# Substitutions in a nanobody against GDP-mannose pyrophosphatase

Target, a GDP-mannose pyrophosphatase from Bacteroidota (possibly one domain of it): MQKKWECLASETLADLKLFEARIDTLRNPKNGEEVKVTILTGNDSVNVLAITKKGTAVLVDNYRFGTASYLLELPGGMVDEGEDHQQAAKRELAEETGYSAKEWIYAGCVASNPVFMDSFVHHYLALGAAKTSGTDLDDAEDIEVREVPVEQVRKMLFNGEFMHPHTVSGVLRALEVLKPEK

Starting nanobody: EVQLVESGGGLVQPGGSLRLSCAASGFTFKYATMSWVRQAPGKGLEWIGRIIPGDITQYNPSLKSLVTISRDNSKNTLYLQMNSLRAEDTATYYCARGLSGGRRLPDLKRSSVAYWGQGTTVTVSS

Modelled complex:
Amino acid sequence: MQKKWECLASETLADLKLFEARIDTLRNPKNGEEVKVTILTGNDSVNVLAITKKGTAVLVDNYRFGTASYLLELPGGMVDEGEDHQQAAKRELAEETGYSAKEWIYAGCVASNPVFMDSFVHHYLALGAAKTSGTDLDDAEDIEVREVPVEQVRKMLFNGEFMHPHTVSGVLRALEVLKPEK
Amino acid sequence: EVQLVESGGGLVQPGGSLRLSCAASGFTFKYATMSWVRQAPGKGLEWIGRIIPGDITQYNPSLKSLVTISRDNSKNTLYLQMNSLRAEDTATYYCARGLSGGRRLPDLKRSSVAYWGQGTTVTVSS
């Protein structure tokens, strides 16, 4: 039994290229008062823990404009318009790293930032990963590929060495899928 | 092989209700994002809404009180409940797998969607 926040109006504020900014007018179910909130509307994203037959994870060292720094992350990116998110995960792995994988397992999703974004991040585990092509990076990308033993990735997760929140959730969810029983 | 088959369309009077179904096969249904879109005669595609793994739903704001999306993962079936139907709701209704950002589909060509059903036609006529 969840109280519903009725959306009374929705108005586009700006097109920011990656996002549409809109203002929603909602009715608070507690007291009937109207509130205006900003929502950034955009596409979902994906990331993937791709594991080679040697037991290494394919990671990327990626420049992030928001923090103006390189972060060690799972490969991933935005889902293209009209694209299935599993197809997007395969495409991003190939484009950013040149790897492909034989088995793909969905590892769940999280909200991108539910405070003001309406998009989700879908996590994948990919098994039998191998480098099968060159990379295909945008002009705005500077990405270096690293293979890191999965056991080390587990240590990095719990030592706080991943700074991107969706890499944290993606690694956690994919490692849980990787070991479904004791 | 991915297959999506819509059913439940037909002729309905203004103010009536209709429930559309989409039978899905060839993939793990509960892990898919599933969408409903429609195309009125001579018009482009219009996004109705979607259901995301975990059964979170999102709707086109202009249709929010008129439609409900649900699914039954045990039957691999997606549903669209439509109420208070109007003549402008006359369209072919499609289910689709994997549409992301479905809220914004005004320029998406049908052929660019990864997997579509064949559609079911709803005619609202007085």
């Amino acid at each position: 039994m969840q109280k519903k926040w009725e959306c009374l109006a929705s108005e586009t504020l700006a097109d920011l290229k990656l996002f549409e900014a809109r203002i929603d007018t909602l009715r608070n179910p507690k007291n009937g008062e109207e509130v205006k909130v900003t929502i950034l509307t955009g596409n979902d994203s994906v990331n993937v823990l791709a594991i080679t037959k040697k037991g290494t994870a394919v990671l990327v060292d990626n420049y992030r404009f928001g923090t103006a720094s390189y972060l060690l992350e799972l490969p991933g990116g935005m889902v293209d318009e009209g694209e299935d998110h599993q197809q997007a995960a395969k495409r991003e792995l190939a484009e950013e790293t040149g790897y492909s994988a034989k088995e793909w397992i969905y590892a769940g999703c999280v909200a991108s930032n539910p405070v003001f974004m309406d998009s989700f991040v879908h996590h994948y585990l990919a098994l039998g990963a191998a480098k099968t092509s060159g990379t295909d990076l945008d002009d705005a990308e500077d990405i270096e590929v690293r293979e890191v033993p999965v056991e080390q990735v587990r240590k990095m997760l719990f030592n706080g060495e991943f700074m991107h929140p969706h890499t944290v959730s993606g690694v956690l969810r994919a490692l849980e899928v990787l070991k479904p029983e004791k | 092989e991915v297959q999506l088959v819509e059913s439940g369309g037909g002729l309905v009077q203004p103010g009536g209700s209709l429930r559309l179904s989409c039978a899905a096969s060839g993939f793990t249904f509960k892990y898919a994002t599933m969408s409903w879109v429609r195309q009125a005669p001579g018009k482009g595609l219009e996004w109705i809404g979607r259901i995301i793994p975990g059964d979170i739903t999102q709707y086109n704001p202009s249709l929010k009180s008129l439609v409900t999306i649900s699914r039954d993962n045990s039957k691999n079936t997606l549903y669209l409940q439509m109420n208070s139907l109007r003549a402008e709701d006359t369209a072919t209704y499609y289910c689709a797998r994997g549409l992301s950002g479905g809220r914004r589909l005004p320029d998406l060509k049908r052929s660019s969607v990864a997997y579509w059903g064949q559609g079911t036609t709803v005619t609202v006529s007085s």

Residues are numbered sequentially along each chain, without an antibody numbering scheme. At the start, the nanobody's CDR1 and CDR2 loops meet the target's His85, Tyr106 and Phe120, along with Asp44 and Asp118. CDR3 lies along an acidic target stretch, Glu81 to Asp84, and reaches across to Glu20 and Arg22.

All structures and effects on binding described here are computed, and none is measured. Each mutant is made from, and compared with, the best design so far, called the template.

## Glycine 98 to leucine

This CDR3 mutant is predicted to bind far more weakly. Gly98 only grazes the target's Glu83 and Asp84, and with leucine no reliable pose emerges. The loop may lack room for a side chain, or need a backbone shape that glycine adopts most easily.

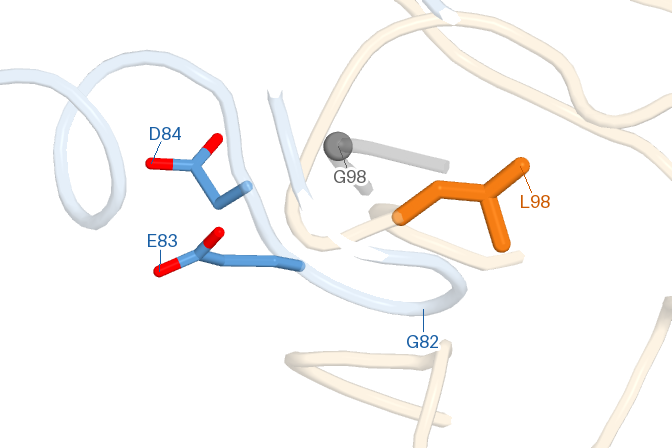
Glycine 98 (gray) to leucine (orange), with the mutant laid onto the template's pose and target Gly82, Glu83 and Asp84 in blue. The close-ups each come from a single predicted structure, whose polar contacts are dashed; the text goes by what most predictions agree on, which may be fewer bonds.

## Proline 106 to arginine

Predicted affinity is higher with arginine at this CDR3 position, and the mutant becomes the template. Proline has no lasting target contact, whereas arginine forms a salt bridge with the target's Glu20. The binder's Arg103 also leaves target Ser10 and the like-charged Arg22 for a salt bridge with Asp15 and a hydrogen bond to the Lys17 backbone. Better charge pairing plausibly explains the gain.

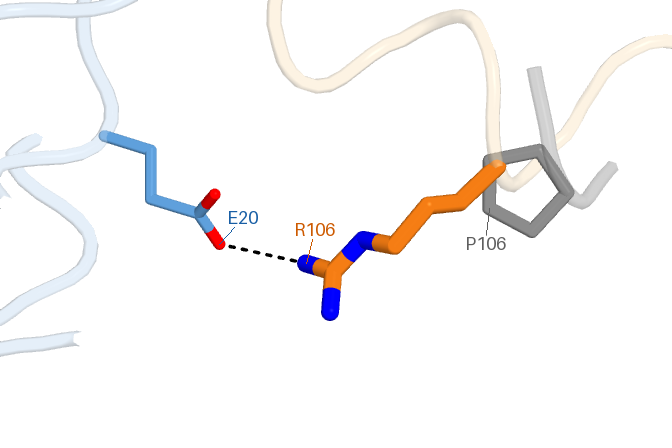
Proline 106 to arginine, with target Glu20.

## Leucine 99 to valine

Predicted binding is essentially unchanged, so leucine stays. In CDR3, Leu99 rests against the target's Gly82, while the shorter valine only brushes Gly82 and Glu83. That packing seems to contribute little.

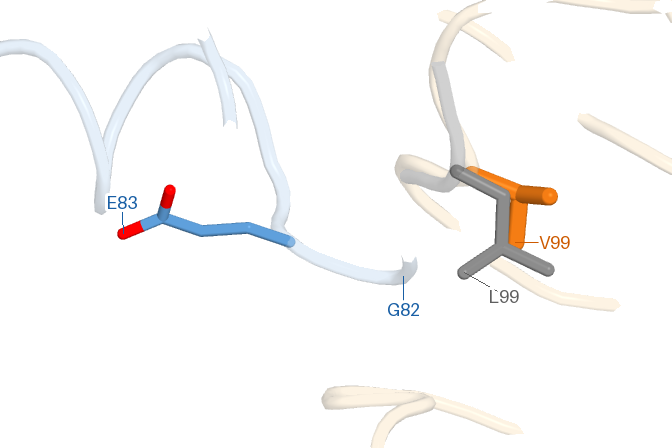
Leucine 99 to valine, with target Gly82 and Glu83.

## Threonine 33 to leucine

The mutant underperforms in silico. Thr33, in CDR1, hydrogen-bonds to the target's His85. Leucine's side chain cannot do so, and merely skims target Asp44, His85 and His122. In CDR3, Arg97 loses its packing on target Asp84 and its hydrogen bond to Gln86, and Leu99 comes off Gly82.

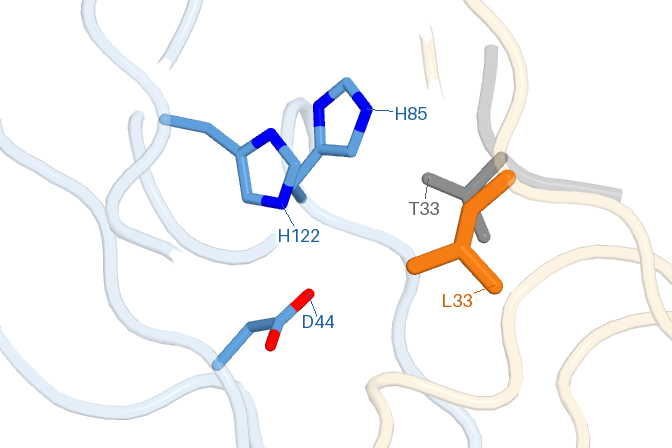
Threonine 33 to leucine, with target Asp44, His85 and His122.

## Leucine 108 to asparagine

With asparagine here, the nanobody is predicted to bind worse. Leu108, in CDR3, lightly touches the target's Glu81 and Gly82, and asparagine keeps no contact. Although the binder's Val113 gains packing on Gly82, its Arg97, Leu99 and Ser100 each lose an interaction. Leucine may therefore help to hold the loop in shape.

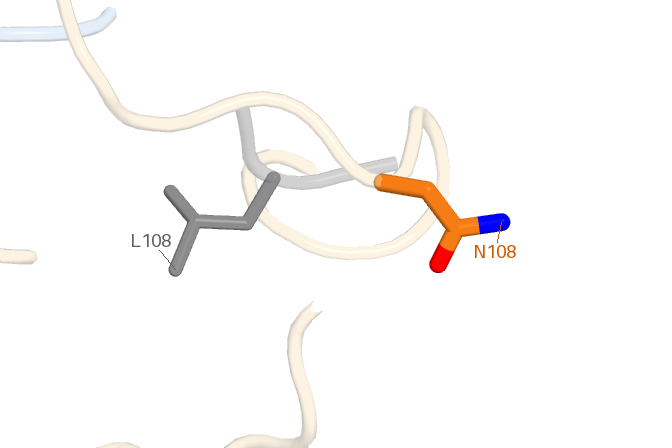
Leucine 108 to asparagine, with the template laid onto the new pose and no target residue near enough to draw.

## Glycine 98 to arginine

This mutant is far inferior by the score. Arginine might seem a natural partner for the target's Glu83 and Asp84, which Gly98 borders, but the nanobody can no longer be placed with confidence. Since leucine fares similarly, space or backbone shape probably matters more here than charge.

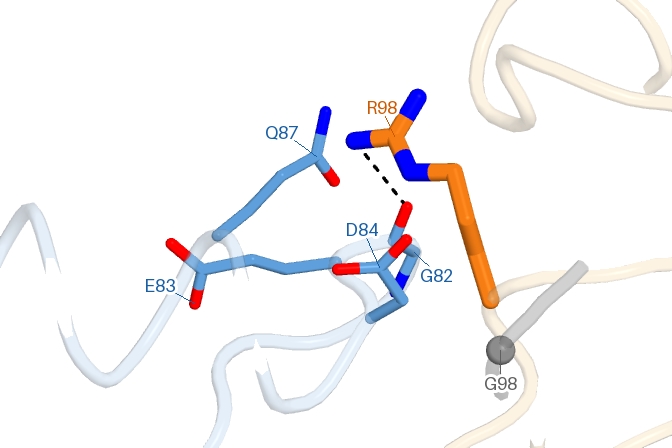
Glycine 98 to arginine, with target Gly82, Glu83, Asp84 and Gln87.

## Threonine 33 to glutamine

Predicted affinity is lower. Glutamine lies against the target's His85 without reproducing threonine's hydrogen bond. The binder's Ser112 gains a hydrogen bond to target Glu81, but its Arg97, Leu99 and Ser100 lose contacts. Taken with the leucine mutant, this suggests that position 33 needs a side chain that is both short and polar.

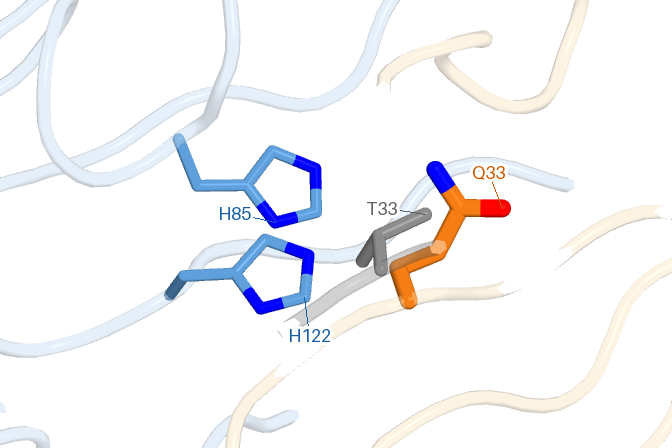
Threonine 33 to glutamine, with target His85 and His122.

## Alanine 32 to tyrosine

This CDR1 mutant is predicted to bind more weakly. Alanine just reaches the target's His85, while tyrosine hydrogen-bonds to Gln86. However, the binder's Arg97 loses its own bond to Gln86 and its packing on Asp84, and Arg103 loses its salt bridge with target Asp15. The new bond appears to come at the expense of existing ones.

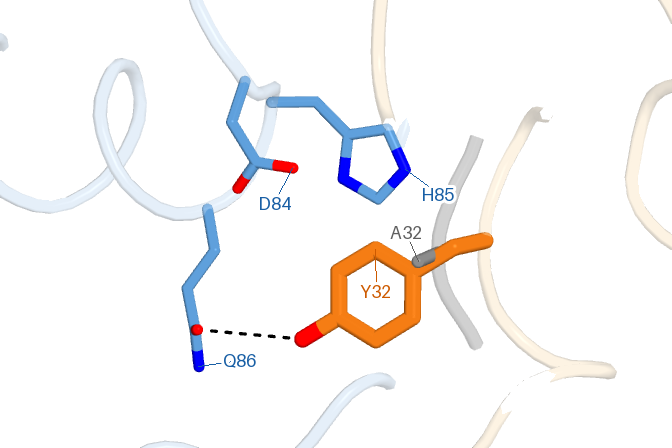
Alanine 32 to tyrosine, with target Asp84, His85 and Gln86.

## Tyrosine 31 to arginine

The mutant underperforms by a wide margin in silico. Tyr31, in CDR1, packs against the target's Tyr106, and arginine leaves no trustworthy pose to inspect. A long, positive side chain may suit this spot poorly.

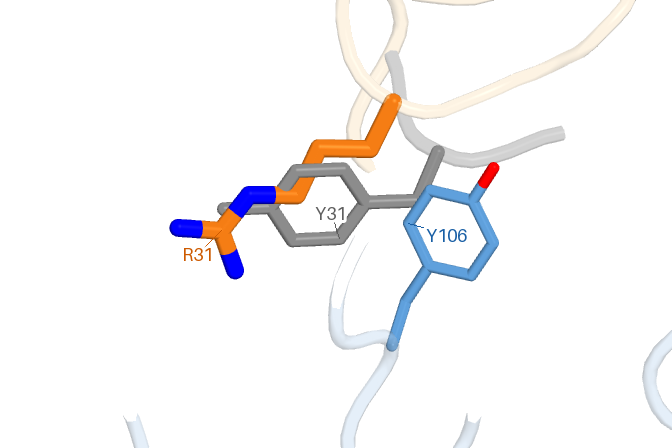
Tyrosine 31 to arginine, with target Tyr106.

## Glutamine 58 to aspartate

Predicted affinity is much lower. Gln58, in CDR2, hydrogen-bonds to the backbone of the target's Asp118, which aspartate hardly reaches. Aspartate is shorter, cannot donate a side-chain hydrogen bond and brings negative charge toward an acidic residue, all likely costs. Among other shifts, the binder's Arg103 leaves target Asp15 and again sits near the positive Arg22.

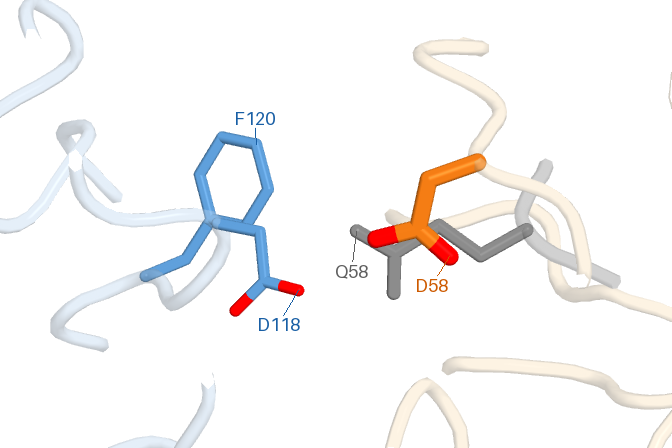
Glutamine 58 to aspartate, with target Asp118 and Phe120.

## Leucine 105 to isoleucine

The mutant is about level with the template by the score and is not kept. Either side chain at this CDR3 position only grazes the target's Glu81. The binder's Arg103 loses its links to target Asp15 and Lys17 at no evident cost.

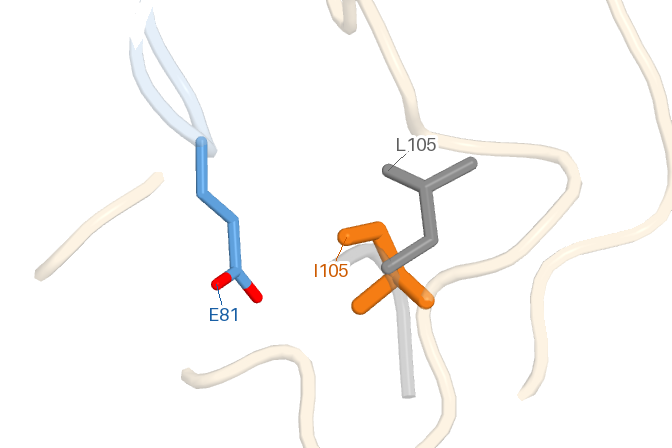
Leucine 105 to isoleucine, with target Glu81.

## Leucine 105 to lysine

Predicted affinity hardly moves, and leucine remains. Lysine gives up the faint contact with target Glu81 and finds no stable partner. Adding positive charge without pairing it seems to bring nothing here.

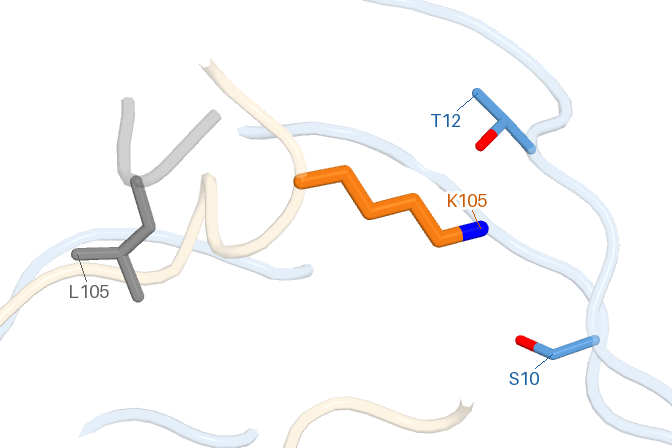
Leucine 105 to lysine, with the template laid onto the new pose and target Ser10 and Thr12 drawn.

## Tyrosine 31 to aspartate

This mutant is predicted to bind more tightly, so Asp31 joins Arg106 in the template. Aspartate packs against the target's Tyr106 as tyrosine does, while the binder's Arg103 loses its bonds to target Asp15 and Lys17. These contacts do not explain the gain. The aromatic ring is evidently dispensable, and the contrast with arginine suggests a preference for a short or negative side chain.

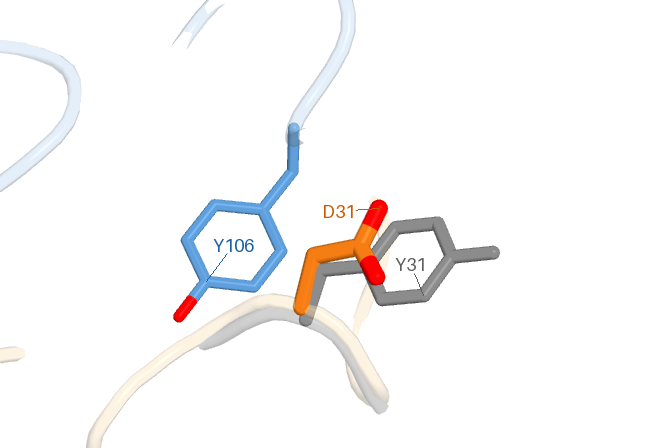
Tyrosine 31 to aspartate, with target Tyr106.

## Arginine 106 to histidine

The two designs perform about equally in silico, and arginine is retained. In the current template Arg106 has no persistent target contact, and neither does histidine, while the binder's Arg103 regains target Asp15 and Lys17. The salt bridge to Glu20 thus comes and goes between models, a reason for caution in crediting it with the earlier gain.

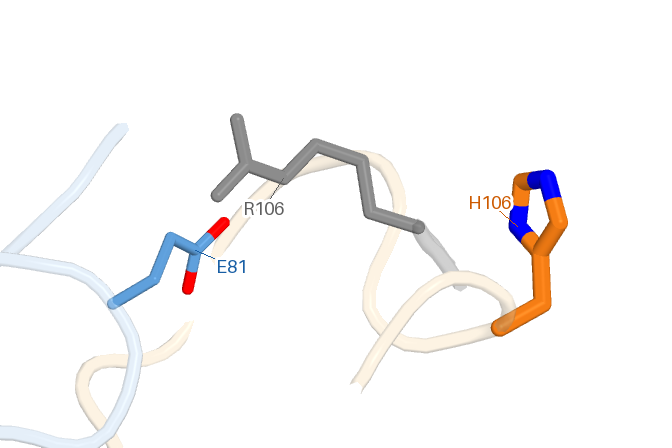
Arginine 106 to histidine, with target Glu81.

## Serine 112 to aspartate

The mutant outperforms the template in silico and replaces it. Ser112, in CDR3, only skims the target's Glu81 to Glu83. Aspartate packs against Glu81 and makes a backbone-to-backbone hydrogen bond with Gly82.

Elsewhere, the binder's Ser100 gains packing and a backbone hydrogen bond with target Asp44, and Arg103 pairs with Asp15. Thr33 loses a backbone bond to target His85, and Arg97 loses its packing on Asp84 and its bond to Gln86. Charge alone would argue against aspartate beside this acidic stretch, so the benefit probably comes from how the loop settles.

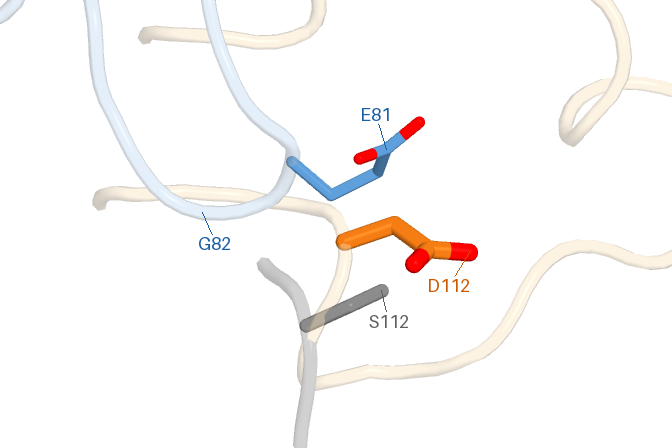
Serine 112 to aspartate, with the template laid onto the new pose and target Glu81 and Gly82 drawn.

## Arginine 104 to histidine

This CDR3 mutant is predicted to bind about as well as the template, which stays. Arginine rests against the target's Glu81. Histidine keeps that contact and adds a hydrogen bond, perhaps offset by the loss of arginine's positive charge.

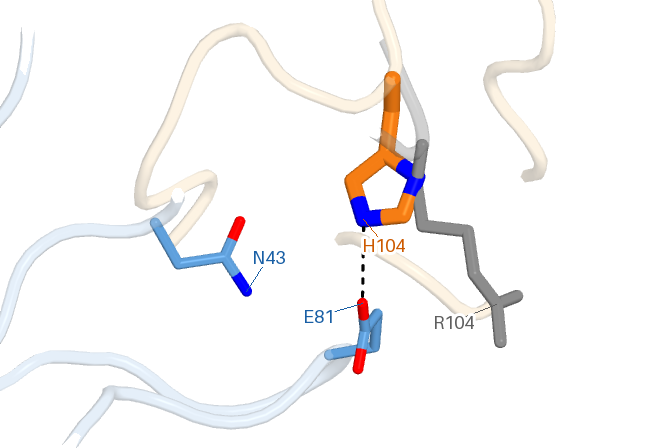
Arginine 104 to histidine, with target Asn43 and Glu81.

## The final design and what the target favors

The best design carries tyrosine 31 to aspartate, proline 106 to arginine and serine 112 to aspartate. It is predicted to bind far better than the starting nanobody, and its interface is modelled with confidence.

Final sequence: EVQLVESGGGLVQPGGSLRLSCAASGFTFKDATMSWVRQAPGKGLEWIGRIIPGDITQYNPSLKSLVTISRDNSKNTLYLQMNSLRAEDTATYYCARGLSGGRRLRDLKRSDVAYWGQGTTVTVSS

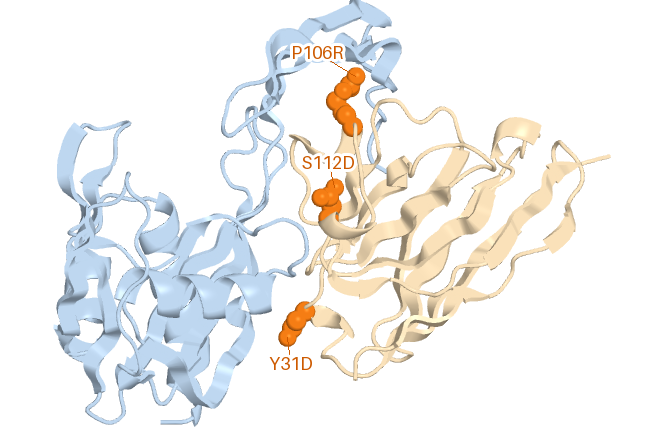
The final complex, with the target in pale blue, the nanobody in pale orange and the substituted side chains as orange spheres.

In the final model, the binder's Ile52 and Ile56 cover target Phe120, Pro53 meets Tyr106, and Ser100 holds Asp44. The binder's Arg50, Arg97 and Arg103 pair with target Asp44, Asp84 and Asp15, respectively. None of these binder positions is varied here, so their importance is inferred from contacts alone.

Among the binder positions tested, the predictions favor glycine at 98, threonine at 33 to hydrogen-bond with target His85, and glutamine at 58 to reach the Asp118 backbone. They also favor aspartate at 31 and 112, leucine over asparagine at 108, and arginine at 106, where histidine does about as well. Positions 99, 104 and 105 tolerate the substitutions tried.

The predictions argue against bulky side chains at 32, 33 and 98, arginine at 31 and aspartate at 58. Although the site is rich in acidic residues, they show no general reward for positive charge: each charge has to suit its own position and the shape of its loop.